# Mutating a minibinder against a DUF1223 domain-containing protein

The target is a DUF1223 domain-containing protein from Comamonadaceae.

Target sequence: MRYPLLTLLACLAMPLAMAQPRASCSSDAQPKPTVLVERFLNADCASCWAEPPAVAAAGRDALVLDWIVPGTQGEDAPLSAAATPDALERLRSLGREVPQRSDTFVSSLPTLPTTALLRVAHGPAVADYLGAHLRFIPPHGKTPRRLQVTLLMLEEIPAGTEGSPVTRHLVRNVFHGVWDARGQRPSQERGGWLEIRPMRIPHGAQPERLRMAAWVQGDGGDWVGAAHTYCGTGH

Starting binder: MDKLAVKVRIDGKEYKLLVMPIGDEDGDYLVILILDDNNDPVELFIEELTKEEIEEIIERLEEMNEEELEEFIKELLEEMEEENR

Nothing here is measured in a laboratory: every structure and every outcome is a computed prediction.

## The binder's first helix and acidic loop

Q: True or false: R60A, in the binder's first helix, weakens predicted binding.

A: False; predicted binding barely shifts. The arginine only grazes target L12, and the alanine only grazes target A13, so the long side chain seems to contribute little. Elsewhere, binder D26 and E48 lose their bonds to target R190, and binder N39 its backbone hydrogen bond to target Y129, at no evident cost. The starting design remains the incumbent.

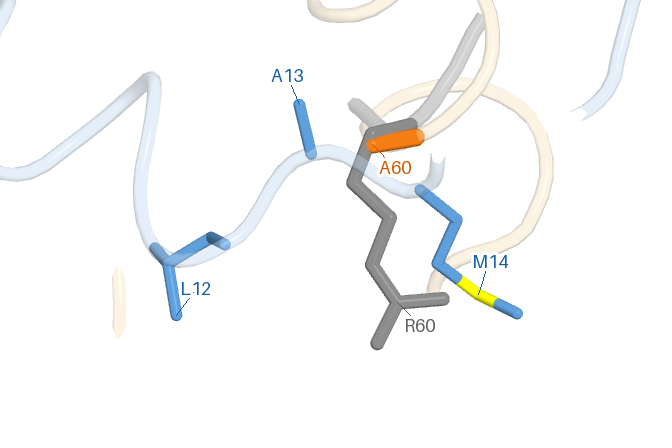
R60A beside target L12, A13 and M14, with the old side chain in gray, the new one in orange and target residues in blue. In every panel, a dashed line is a polar contact in that particular model; the discussion ignores those that don't recur across predictions.

Q: Does the loop mutant E25I outperform the incumbent?

A: No, it is predicted to bind far worse. Binder E25 forms a salt bridge with target R119, and it rests against target D28 with a backbone hydrogen bond, despite their like charges. The mutant cannot be placed reliably, so its contacts are unknown. A hydrophobic side chain plausibly suits this charged patch poorly, and it cannot pair with the arginine.

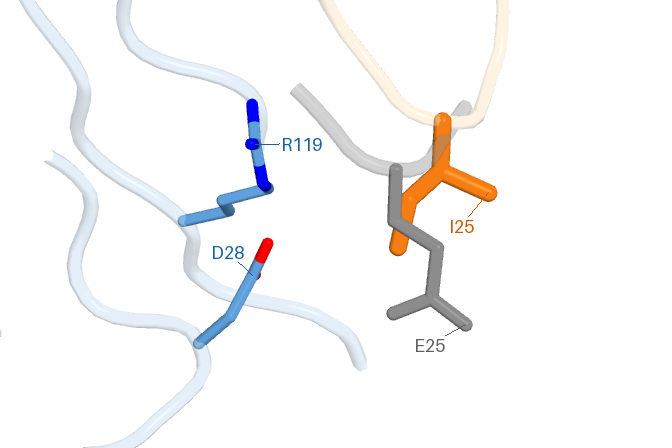
E25I with target D28 and R119.

Q: Does D26Q, next along the loop, impair binding?

A: Yes, modelled binding is badly impaired. The aspartate forms salt bridges with target R119 and R190, plus a backbone hydrogen bond to R190. The longer, neutral glutamine merely lies against target R135. Nearby, binder D24 loses its salt bridge to R119, and binder G23 trades its backbone hydrogen bond from target S24 to R119. Negative charge appears to matter among these arginines.

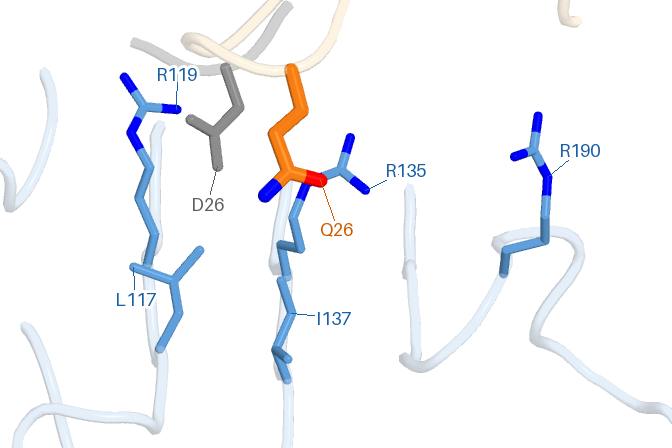
D26Q with target R119, R135 and R190.

## The face of the binder's sheet

Q: Does I46L, on strand 4, compromise binding relative to the incumbent?

A: Yes, severely, according to the prediction. Both isomers pack against target I196. Binder D26 and E48 lose their bonds to target R190, but that also happens harmlessly in R60A, so the contacts do not explain the drop. One possibility is shape: isoleucine branches at its beta carbon, which suits a strand, whereas leucine carries its bulk farther out.

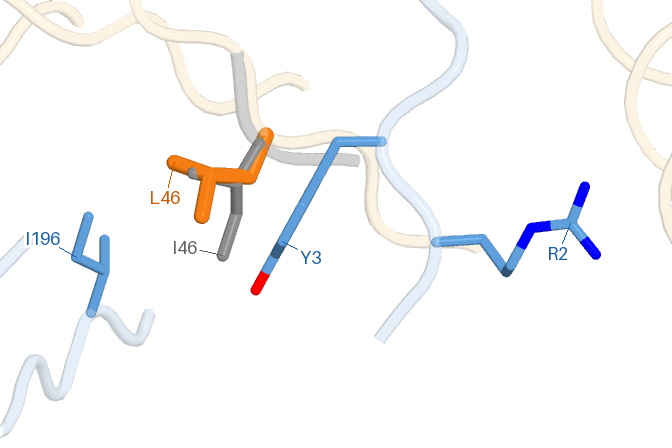
I46L with target R2, Y3 and I196.

Q: Can you tell whether L18T, on strand 2, damages the interface?

A: Predicted binding does suffer. The leucine covers target V126, A127 and Y129, while the shorter, more polar threonine reaches only V126. Binder Y29 also loses its hydrogen bond to target R135. The likely lesson is that this target loop needs a hydrophobic side chain long enough to span it.

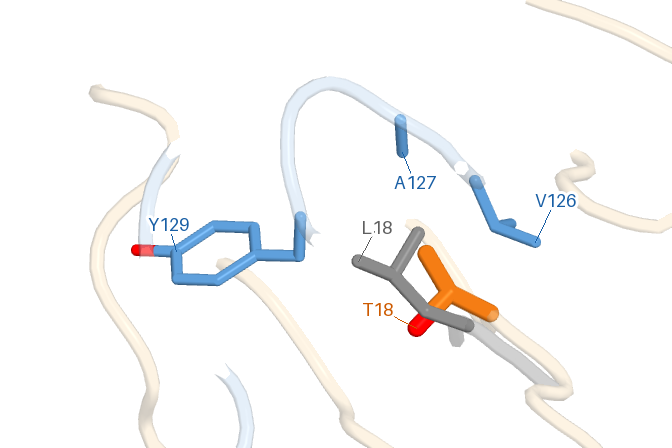
L18T with target V126, A127 and Y129.

Q: True or false: V31F, on strand 3, makes for a weaker binder.

A: True, it is predicted to be weaker. The valine scarcely reaches target I196, whereas the phenylalanine packs against it, and binder R60 gains a hydrogen bond to the backbone of target L12. More contact does not guarantee a better fit. A rigid aromatic ring may be too bulky for the space between the sheets.

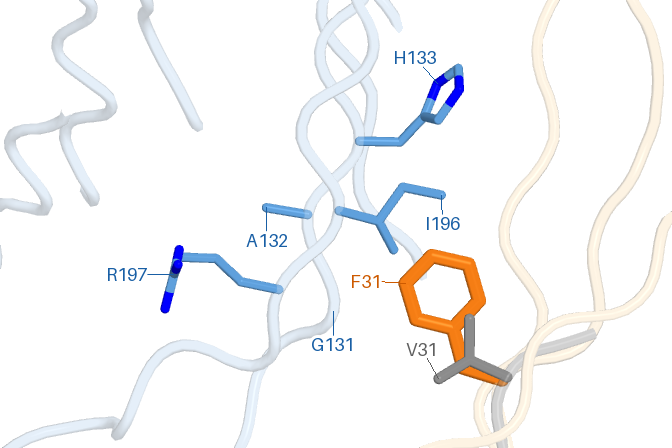
V31F with target H133, I196 and R197.

## The margins of the interface

Q: Does R85K, at the binder's C-terminus, outperform the incumbent?

A: No, the two are predicted to perform alike. Neither arginine nor lysine makes lasting contact with the target, and the positive charge is preserved, so the interface has little reason to respond.

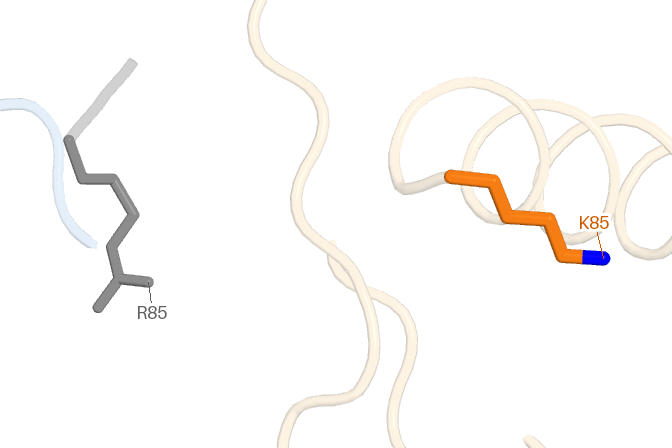
R85K, with the old binder laid onto the new pose and no target residue near enough to draw.

Q: Does E82W, in the second helix, impair binding?

A: No; computed binding is left intact. Like the glutamate, the tryptophan finds no stable partner on the target, and a large hydrophobic surface presumably helps only if something buries it. Binder N39 again gives up its backbone hydrogen bond to target Y129 without apparent harm.

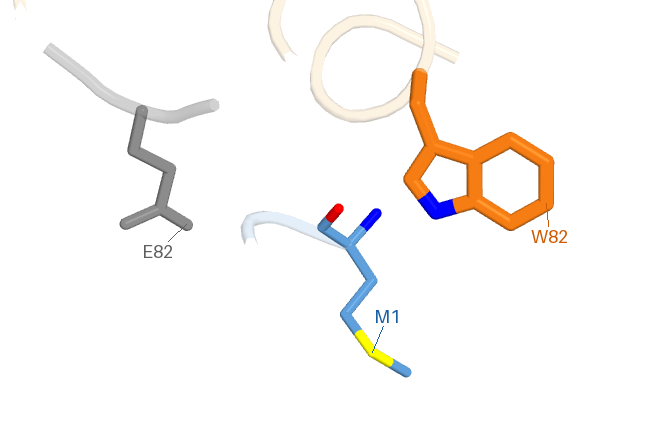
E82W near target M1, with the old binder laid onto the new pose.

Q: Does A5P, on strand 1, compromise binding?

A: Yes, the predicted loss is large. The alanine brushes target V126 and A127, and the proline packs against A127, while binder D26 and E48 let go of target R190. The backbone offers a likelier explanation than these contacts. Proline lacks an amide hydrogen and restricts the chain's angles, so it may distort the strand beside binder L4, which rests on target V126.

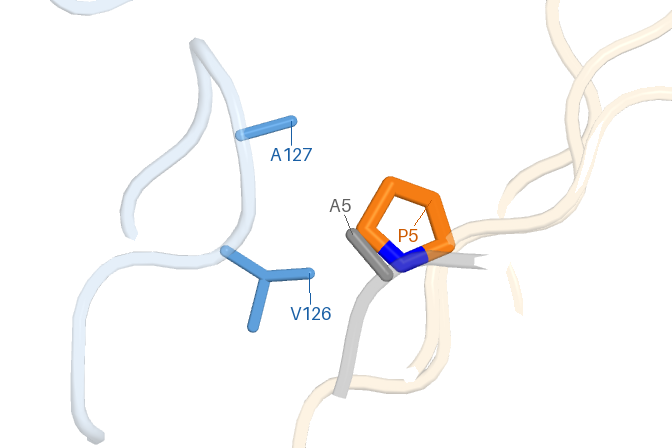
A5P with target V126 and A127.

Q: Would the charge reversal E47K, on strand 4, damage the interface?

A: No, binding is expected to hold. The glutamate makes only glancing contact with target Y3, and the lysine settles on nothing. Binder D26 loses its backbone hydrogen bond to target R190. With no salt bridge to the target at position 47, the sign of its charge seems unimportant.

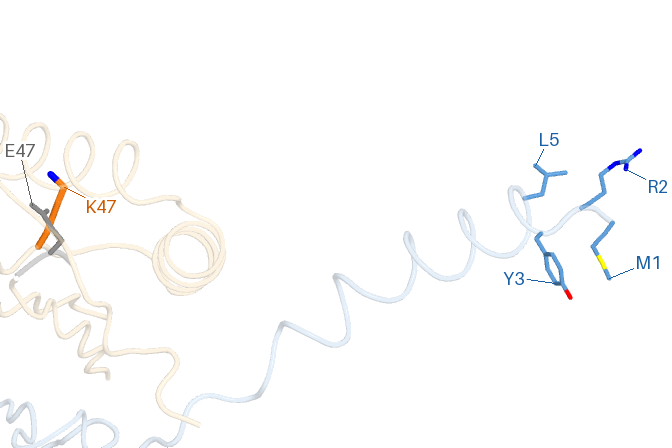
E47K with target M1, R2, Y3 and L5.

Q: True or false: E75L, in the second helix, weakens binding.

A: False; the prediction hardly moves. Although neighboring binder L76 packs against target L5, neither glutamate nor leucine at position 75 engages the target consistently. The backbone hydrogen bond from binder N39 to target Y129 drops out, again without evident cost.

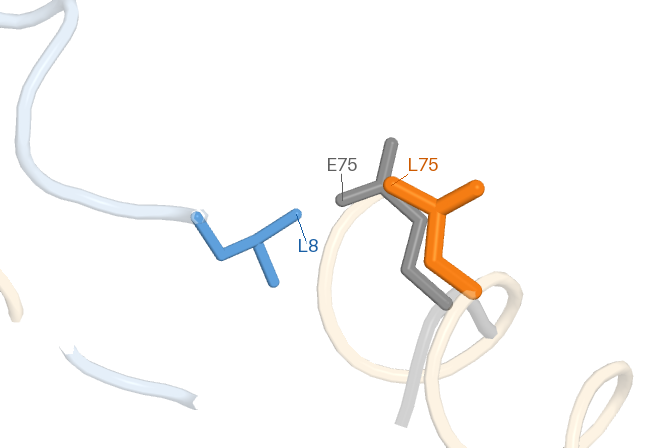
E75L near target L8.

## Around target I196 and L12

Q: Does Y29Q, on strand 3, outperform the incumbent?

A: No, it underperforms in the prediction. The tyrosine packs against target H133, L194 and I196 and hydrogen-bonds to target R135. Glutamine offers only a hydrogen bond to H133, and binder D26 and E48 lose their bonds to target R190. New packing elsewhere, including binder M64 on target L12, does not compensate. The ring's broad surface is probably what is missed.

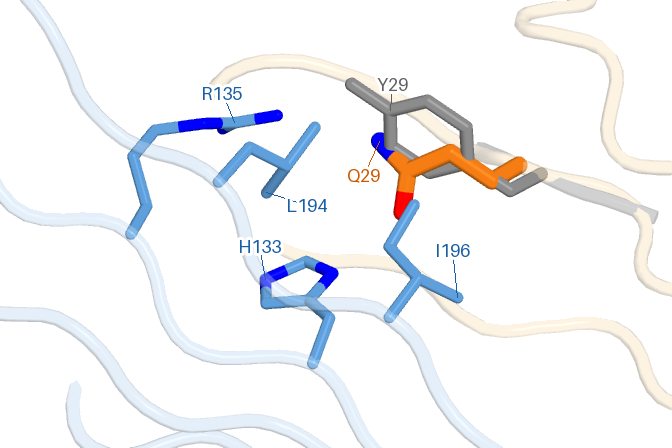
Y29Q with target H133, R135, L194 and I196.

Q: Does R60M, back in the first helix, impair binding?

A: No; predicted binding is about the same. Methionine does not keep even the arginine's light touch on target L12. The binder shifts on the target, and binder Y29 loses its hydrogen bond to target R135. Together with R60A, this suggests that position 60 is permissive. It also hints that Y29 matters more for its packing than for that bond.

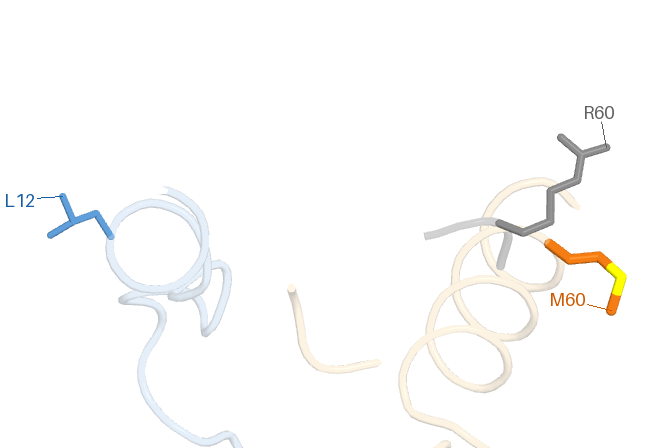
R60M near target L12.

Q: Does I46V, on strand 4, compromise binding relative to the incumbent?

A: No, it is predicted to match it. Valine still packs against target I196, and binder L4 gains contact with target R22. Valine and isoleucine share the beta branch that leucine lacks, so branching seems more important here than size. The starting design is still the incumbent.

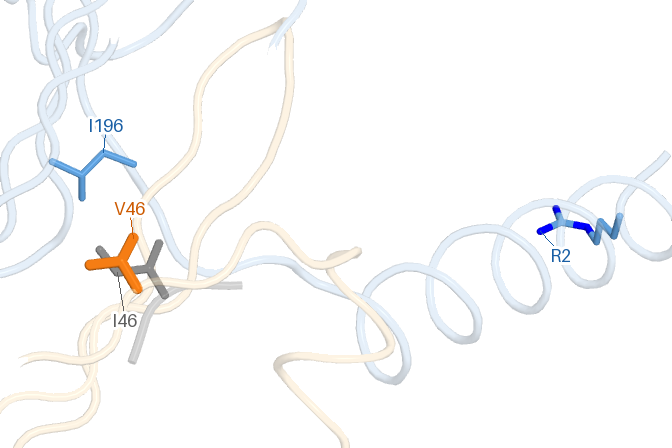
I46V with target R2 and I196.

Q: Can you tell whether V31I, on strand 3, damages the interface?

A: It does not; predicted binding benefits. Where valine barely reaches target I196, isoleucine packs against both I196 and P198. The binder shifts, bringing its M20 onto target L130, while binder G23 loses its backbone hydrogen bond to target S24 and binder E25 its packing on target D28. One extra carbon seems to fill space that phenylalanine overfills. V31I is carried forward as the new incumbent.

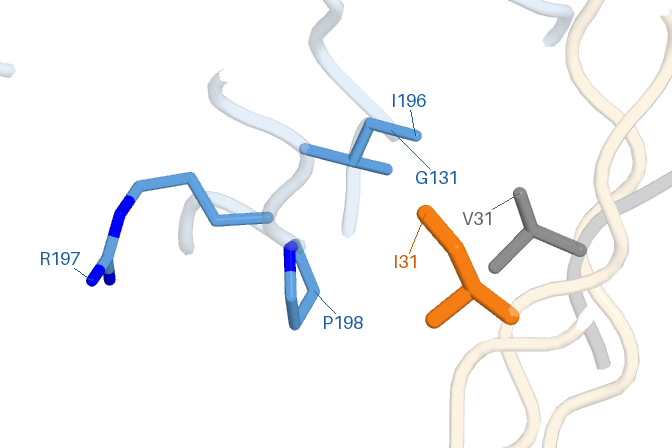
V31I with target G131, I196, R197 and P198.

## Strand 2 and the binder's loops

Q: True or false: adding I22V, on strand 2, weakens the V31I incumbent.

A: False; modelled binding changes little. The isoleucine packs against target H122, G131, A132 and H133, and valine keeps these while adding A121 and G123. Binder I58 gains contact with target R22, but other contacts go, including binder M20 on target L130 and the salt bridge from binder D24 to target R135. Either beta-branched residue appears to fit, and I22 stays.

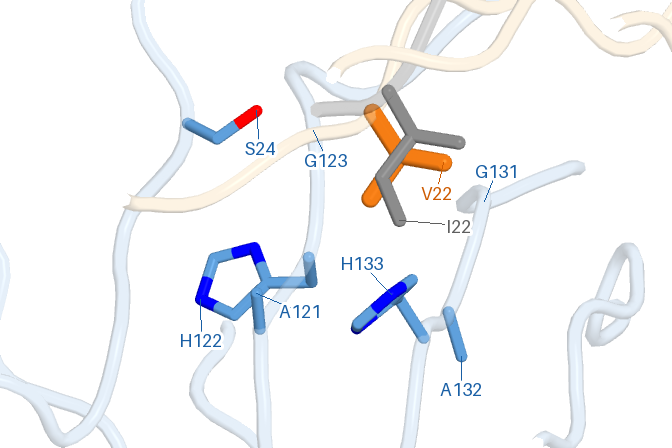
I22V with target A121, H122, G123, G131, A132 and H133.

Q: Does adding G23S, also on strand 2, outperform the incumbent?

A: Yes, it is predicted to bind better. In the incumbent, the glycine only skims target S24 and A121. Serine restores the backbone hydrogen bond to S24, binder I22 and D24 settle against A121, and binder E25 packs on target D28 again. The gain comes despite lost salt bridges from binder D24 to target R119 and R135, and from binder D26 to R119. Serine is less flexible than glycine and may steady the strand ahead of the acidic loop. G23S/V31I becomes the incumbent.

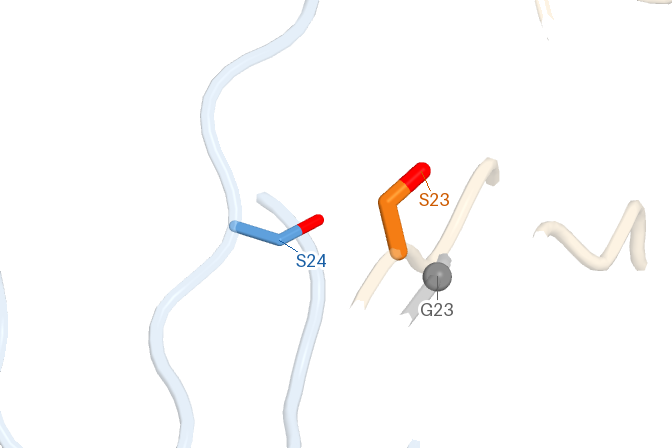
G23S beside target S24, with the old binder laid onto the new pose.

Q: Does adding N38D, in the loop after strand 3, impair binding?

A: No; predicted binding is preserved. Neither asparagine nor the similarly shaped aspartate holds a contact with the target, so the added charge apparently has nothing to act on. The mutation is not kept.

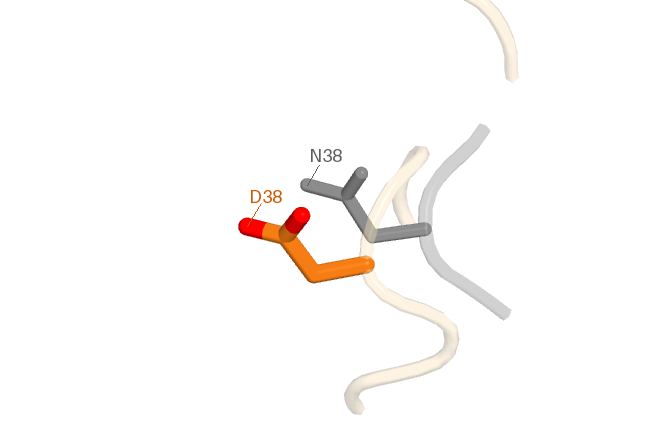
N38D, with no target residue near enough to draw.

## What this target wants

The best design overall is G23S/V31I, which is predicted to bind better than the starting design, with a confidently modelled interface.

Final binder: MDKLAVKVRIDGKEYKLLVMPISDEDGDYLIILILDDNNDPVELFIEELTKEEIEEIIERLEEMNEEELEEFIKELLEEMEEENR

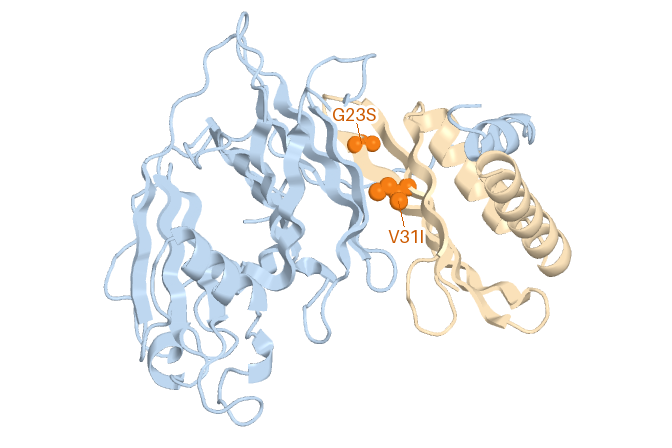
The whole final complex, with the target in pale blue, the binder in pale orange and the side chains changed by G23S/V31I as orange spheres.

The predictions favor a closely fitted hydrophobic sheet. Around target I196, they favor isoleucine at binder position 31, isoleucine or valine at 46, and the tyrosine ring at 29. Binder L18 spans target V126, A127 and Y129, and either isoleucine or valine at 22 suits the surface around target H122 and G131. Binder M20, L33, L35 and L44 extend the packing over target Y129 and P198, and binder F72 and L76 meet the target's N-terminal helix, though none of these is tested by mutation.

Beside the sheet, the predictions favor serine over glycine at binder position 23, followed by an acidic loop. Binder E25 and D26 face the target's arginines, pairing with R119 and R135 respectively in the final design. Individual salt bridges come and go, but replacing either acid carries a large predicted cost.

The changes to avoid are neutral replacements for those acids, proline at binder position 5, leucine at 46, phenylalanine at 31, and smaller polar residues at 18 or 29. The mutations tried at binder positions 38, 47, 60, 75, 82 and 85, which have little or no target contact when tested, leave predicted binding about where it is.